Side-chain replacements in a minibinder against a bacterial HD-GYP domain-containing protein

Target sequence: MGLTIDEMSIQAKAMAIADVFEALTARDRPYKDGKALSVAMRIMGFMKNDAHVDPFLFELFVQEKIYLKYAEEYLTPEQLDMD

Starting sequence of the 94-residue minibinder: SRRLAHKLRIAVLKMDALLVVLPRRIAALEARAGDPRAARRARALKELRRIAVRVGENLRRRFAAAQVETAREEREERRREREEGGGGRHARHQ

The site on the HD-GYP domain-containing protein was mostly helical. Binder helix 1 lay across hydrophobic target residues, including A14, I17, A18, F21, F56, L60 and I66, bordered by the acidic D19, E22, E64 and E73 and by Y70 and Y74. Binder helix 2 ran beside target E7, I10 and Q11 and reached the N-terminal loop. Nothing was measured in the laboratory: all structures and outcomes were computed. Each replacement was made in the binder, on the best design so far, and compared with it.

1. With F63Y, the complex was predicted to be less stable. F63, in helix 2, had made no consistent contact with the target, and the tyrosine design could not be placed with confidence. The contacts therefore did not explain why an added hydroxyl should matter. The starting design was retained.

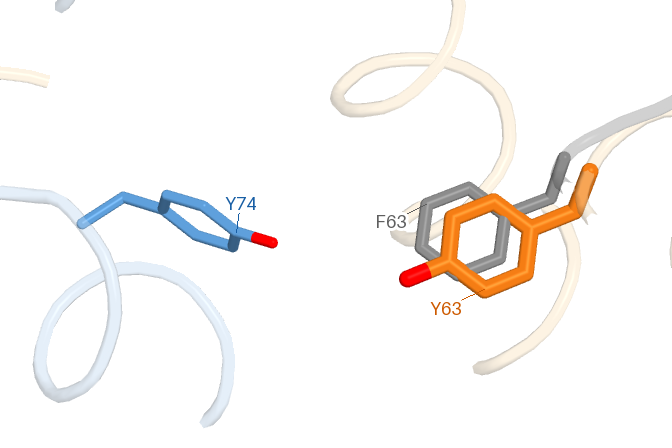
F63Y near target Y74, with the old side chain in gray, the new one in orange and target residues in blue. Throughout, dashed lines are the polar contacts of just the one model drawn; the discussion ignores those that don't recur across predictions.

2. E47R was predicted to improve binding greatly. Neither glutamate nor arginine at this helix 2 position touched the target consistently, so direct contacts did not account for the gain. Reversing the charge may have helped at a distance, since the target surface facing this helix was acidic. E47R was carried forward.

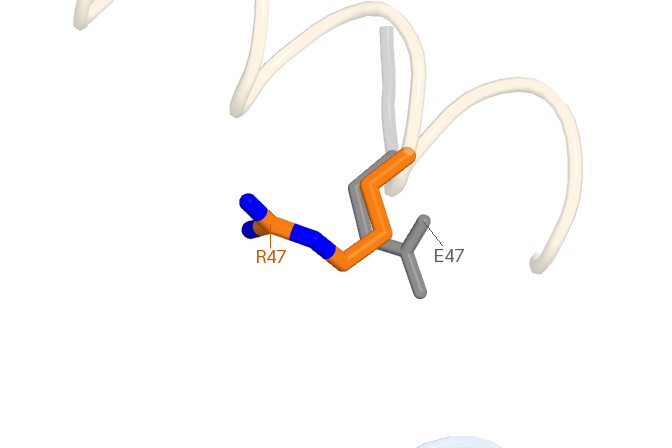
E47R, with no target residue close enough to be drawn.

3. Under L59M, modelled binding was worse. L59, in helix 2, had rested against target Q11; methionine kept that contact and also reached target M15. The wider reach brought no benefit, perhaps because a more flexible chain costs more to hold in place. Leucine was kept.

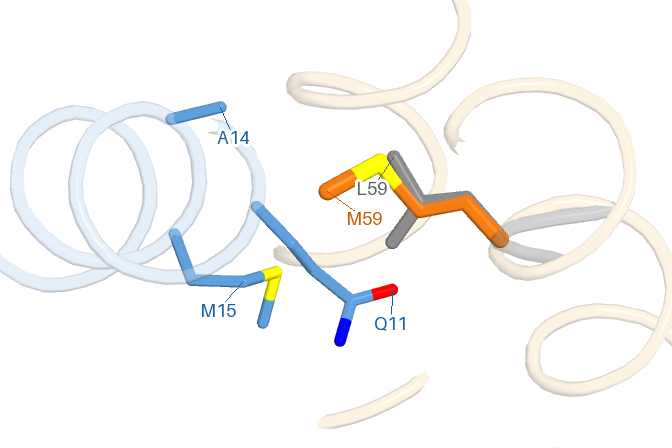
L59M with target Q11, A14 and M15.

4. The binder with V55Y was expected to bind far less avidly than the best design so far. V55, in helix 2, had sat against target E7 and Q11, whereas tyrosine gave no reliable model of the complex. A large ring probably could not fit where the helices approached closely, and valine was retained.

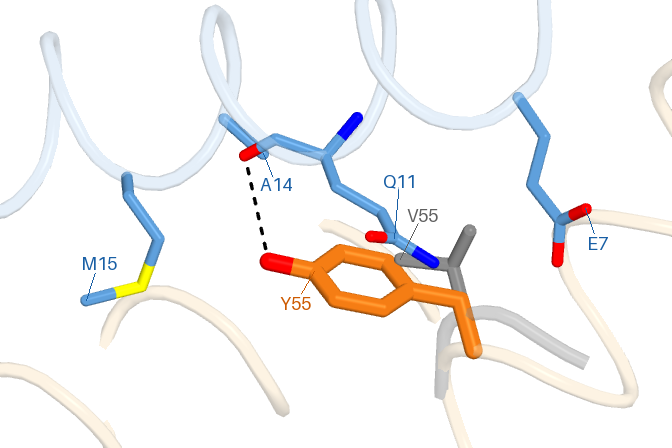
V55Y with target E7, Q11, A14 and M15.

5. Swapping in L8G left a much weaker predicted binder. L8, in helix 1, had lain against target M15, and glycine made no lasting contact. Losing this hydrophobic pairing was a likely cause, possibly compounded by the tendency of glycine to loosen helices. The replacement was discarded.

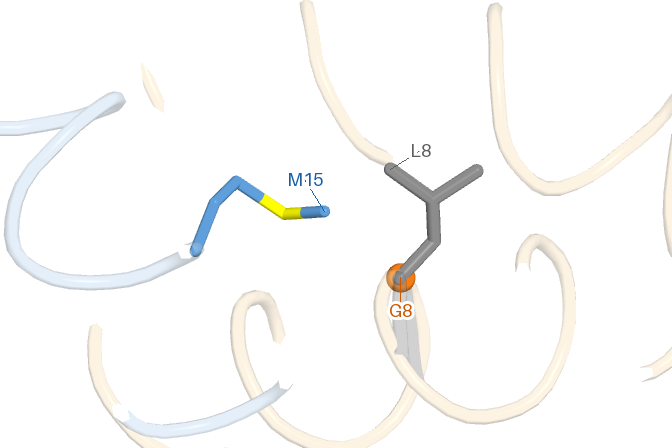
L8G with target M15.

6. Once the binder acquired I10F, the computed complex was far less stable. Binder I10, in helix 1, had nestled among target A18, F21 and Y70; with phenylalanine, the position of the binder became uncertain. Although the surroundings were partly aromatic, the space seemed too tight for another rigid ring. Isoleucine stayed.

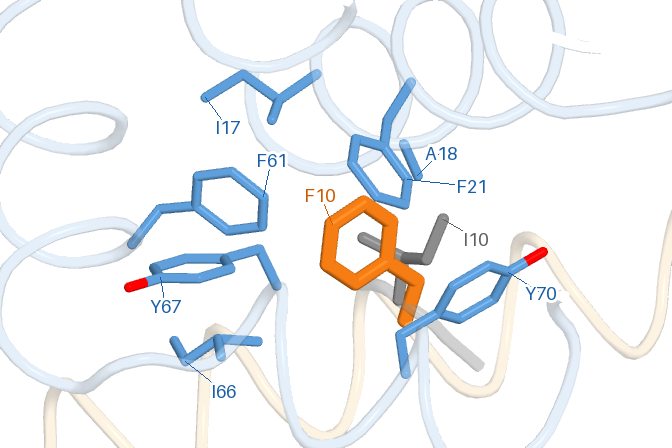
I10F with target I17, A18, F21, F61, I66, Y67 and Y70.

7. K7N was predicted to impair binding severely. K7, in helix 1, had extended along target A18, D19 and E22 and formed a salt bridge with D19. Asparagine instead touched target M15 and made only a hydrogen bond to D19, while binder K14 lost contact with target L57. This acidic patch appeared to need a longer, positively charged side chain, and lysine was kept.

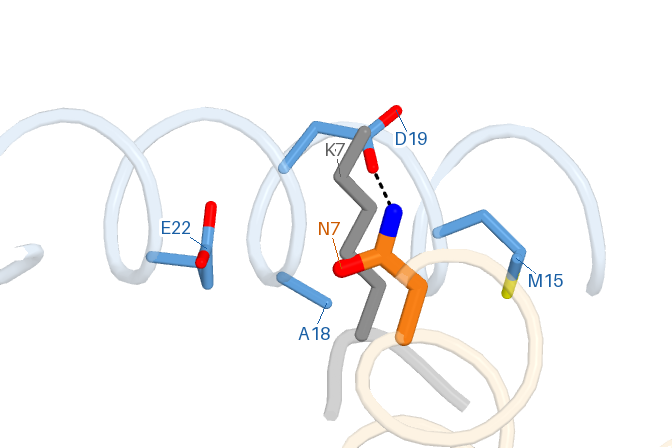
K7N with target M15, A18, D19 and E22.

8. Under R9N, predicted binding was much worse. R9, in helix 1, had paired its charge with target E73 and leaned on target Y74; the short, neutral asparagine only grazed them. Binder R3, K7 and A17 also lost their packing against target E22, A18 and L60, respectively, suggesting that R9 helped seat the whole helix. R9N was not adopted.

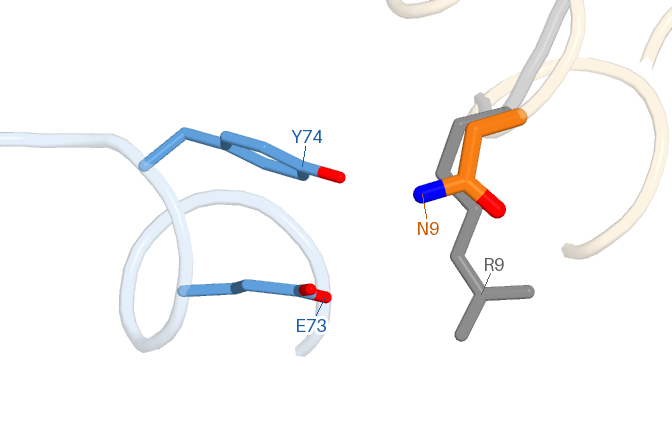
R9N with target E73 and Y74.

9. The binder with L8Q was expected to bind much less avidly than the best design so far. Glutamine scarcely reached target M15, the partner of L8, and binder L13, K14 and A17 lost contact with target I66, L57 and L60, respectively. Because glutamine suits helices well, this result and L8G together pointed to a need for hydrophobic packing at position 8. Leucine was retained.

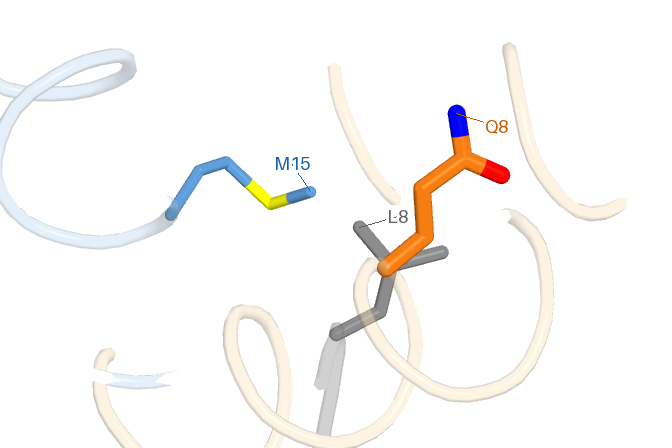
L8Q with target M15.

10. Introducing L18F made the binder far weaker in the prediction. L18, in helix 1, had fitted against target F56 and L60, but no dependable arrangement of the complex emerged with phenylalanine. As at binder position 10, hydrophobicity alone was evidently insufficient, and the broader ring may have crowded the interface. L18F was set aside.

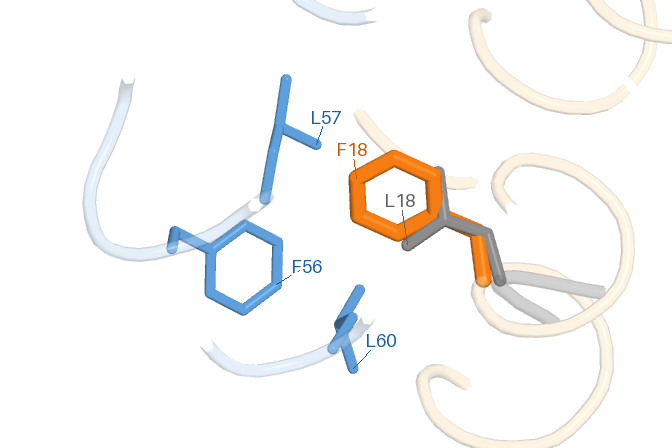
L18F with target F56, L57 and L60.

11. With I51L, the modelled complex was less stable. I51, in helix 2, had contacted target E7 and I10; leucine touched both and added target D6. The contacts did not explain the decline, although the two isomers differ in shape and leucine may have fitted less comfortably. Isoleucine was kept.

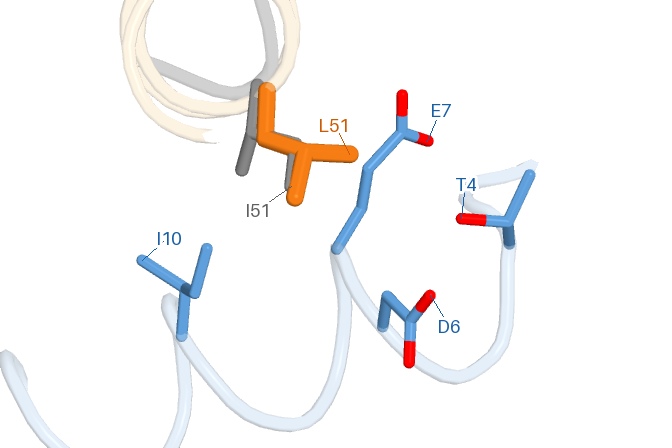
I51L with target T4, D6, E7 and I10.

12. N58E impaired predicted binding. N58, in helix 2, had touched L3 in the target's N-terminal loop and hydrogen-bonded to target Q11. Glutamate preserved the L3 contact but lost the hydrogen bond. Its side chain normally cannot donate one, and its negative charge was probably unwelcome on an acidic target. Asparagine stayed.

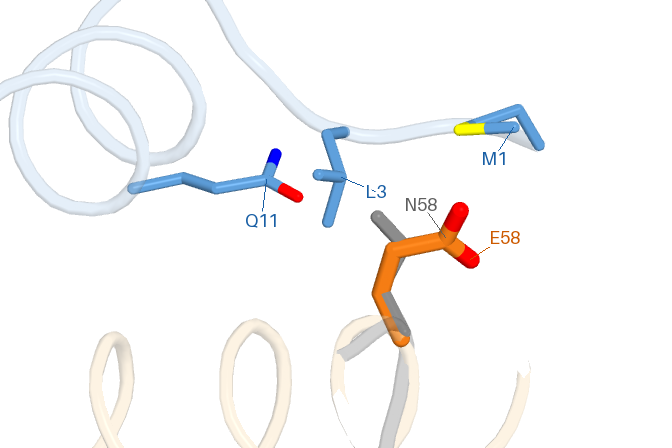
N58E with target M1, L3 and Q11.

13. Under K7H, computed binding was far worse. Like lysine, histidine lay against target A18, D19 and E22, but hydrogen bonds to D19 and E22 took the place of the D19 salt bridge. Binder L13 also gained contact with target K69. Histidine is mostly uncharged at neutral pH, so the result suggested, as K7N had, that hydrogen bonding could not substitute for charge here. K7H was discarded.

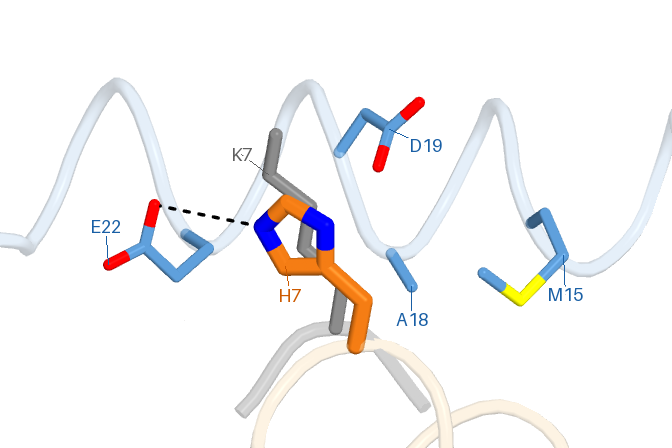
K7H with target M15, A18, D19 and E22.

14. The binder with H6R was expected to bind more avidly than the best design so far. H6, in helix 1, had rested on target Y70 and Y74 and hydrogen-bonded to Y70. Arginine kept both packing contacts without that bond, so no new contact explained the gain. Its flat, charged end may have suited the tyrosine rings and the acidic surroundings. H6R was carried forward alongside E47R.

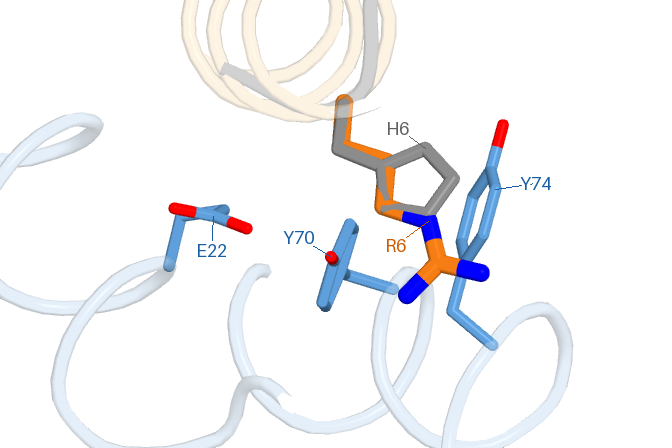
H6R with target E22, Y70 and Y74.

15. Swapping in I51M left an about equally good predicted binder. Methionine kept the contacts of isoleucine with target E7 and I10 and added target D6, just as leucine had. The same partners thus accompanied different outcomes, perhaps because unbranched methionine could adapt to the space better than leucine. With no clear gain, isoleucine was retained.

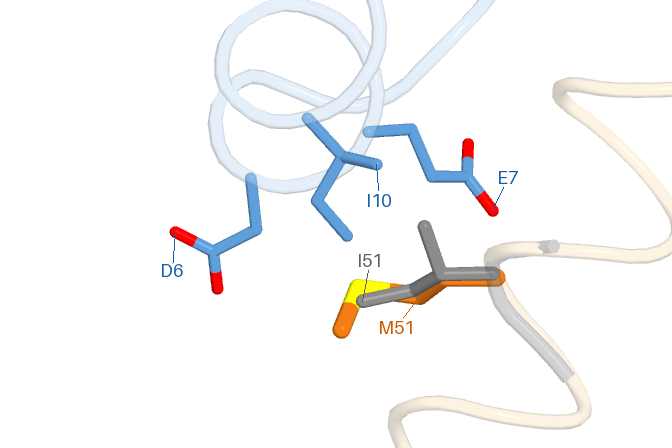
I51M with target D6, E7 and I10.

16. With K7R, the complex was predicted to be about as stable as before. Arginine preserved the packing against target A18, D19 and E22 and formed salt bridges with E22 as well as D19. Elsewhere, binder R61 reached target M1, while binder R47 lost a salt bridge to target D6 that was present in the best design so far. Either long, positive side chain seemed adequate at position 7, and lysine stayed.

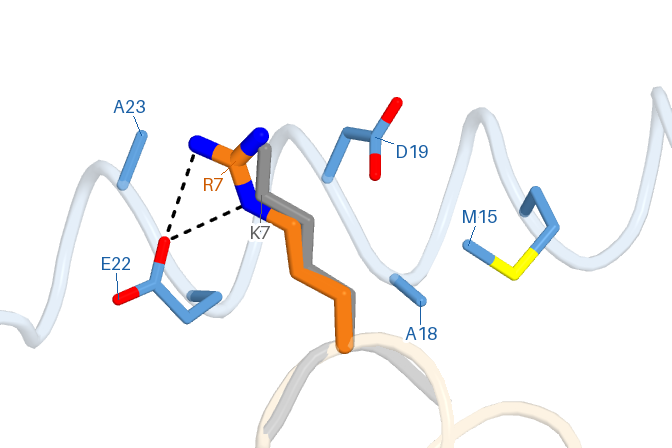
K7R with target M15, A18, D19, E22 and A23.

17. L48K was predicted to impair binding. L48, in helix 2, had spanned target I10 and F56, whereas lysine touched only F56. Binder R25 also lost its hydrogen bond to target Q63, and binder R47 its salt bridge to target D6. Positive charge apparently did not help where the immediate partners were hydrophobic. Leucine was kept.

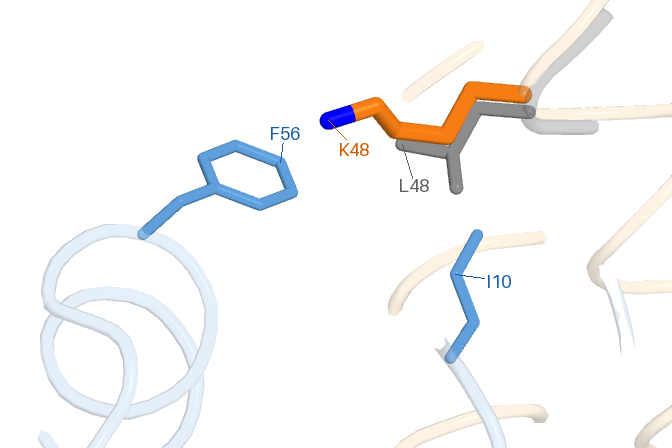
L48K with target I10 and F56.

18. Under F63Y, now tested with E47R and H6R present, modelled binding was essentially unaffected. Phenylalanine and tyrosine each only brushed target Y74, consistent with a peripheral position. The contrast with design 1 suggested that the effect depended on the rest of the binder. F63Y was not carried forward.

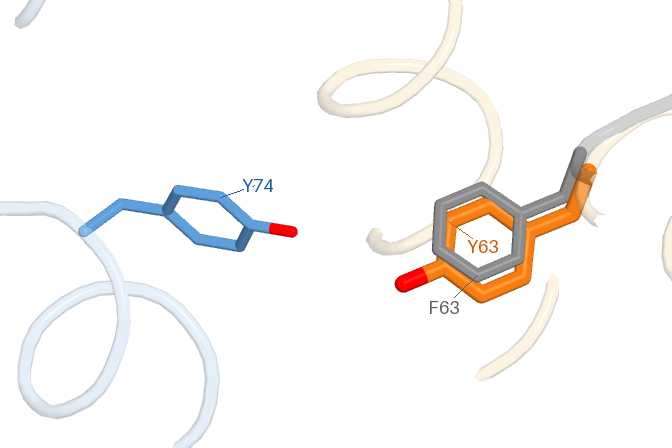
F63Y with target Y74.

19. The binder with K14L was expected to bind more avidly than the best design so far. K14, in helix 1, had lain among target A14, I17, L57, F61 and I66 without a salt bridge; leucine kept these partners except L57. Binder A11 gained contact with target A14, binder I10 exchanged target F61 for E22, and binder R25 lost its hydrogen bond to target Q63. The benefit probably came from no longer burying a charge in a hydrophobic pocket. K14L was adopted.

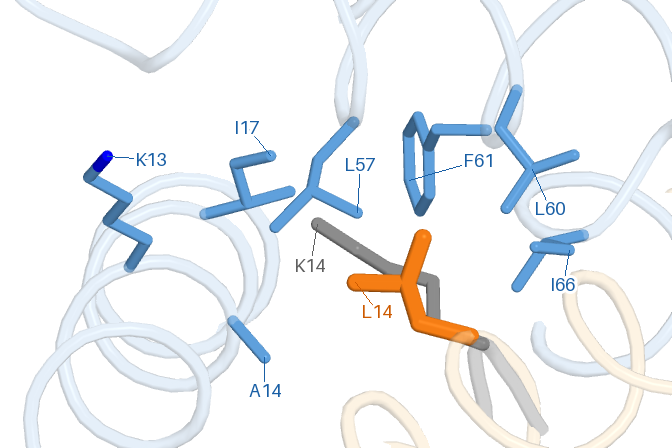
K14L with target K13, A14, I17, L57, L60, F61 and I66.

The best design overall carried H6R+K14L+E47R. It was predicted to bind far better than the starting design, and its interface was modelled with confidence.

Final sequence: SRRLARKLRIAVLLMDALLVVLPRRIAALEARAGDPRAARRARALKRLRRIAVRVGENLRRRFAAAQVETAREEREERRREREEGGGGRHARHQ

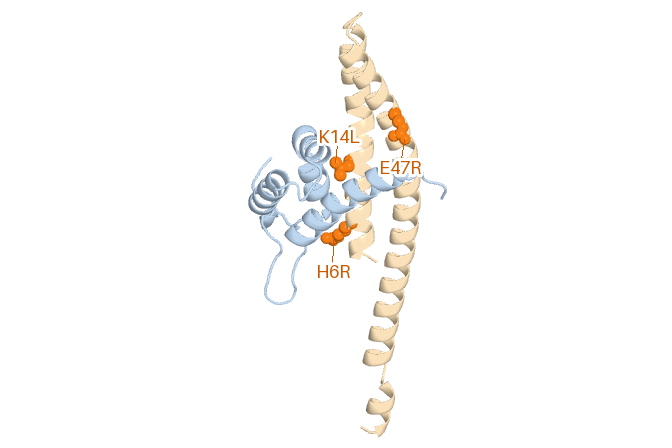
The final complex, with the target in pale blue, the binder in pale orange and the side chains that differ from the start as orange spheres.

The predictions favored an aliphatic core for this target. Binder I10 lay against target A18, F21 and Y70, binder L14 against target A14, I17, F61 and I66, and binder L18 against target F56 and L60. At its margins, leucine was preferred at binder position 8, facing target M15, at position 48, facing target I10 and F56, and at position 59, facing target Q11. Helix 2 also did best with compact valine at 55, isoleucine or methionine at 51, and asparagine at 58, hydrogen-bonded to target Q11.

Around this core, the predictions favored long, positive side chains: lysine or arginine at binder position 7 for target D19, arginine at 9 for target E73, and arginine at 6 over target Y70 and Y74. Arginine at 47 gave the largest predicted gain and paired with target D6 in the final model. The predictions argued against aromatic rings at binder positions 10, 18 and 55, lysine at the hydrophobic positions 14 and 48, glycine or glutamine at 8, shorter neutral residues at 7 and 9, and glutamate at 47 or 58.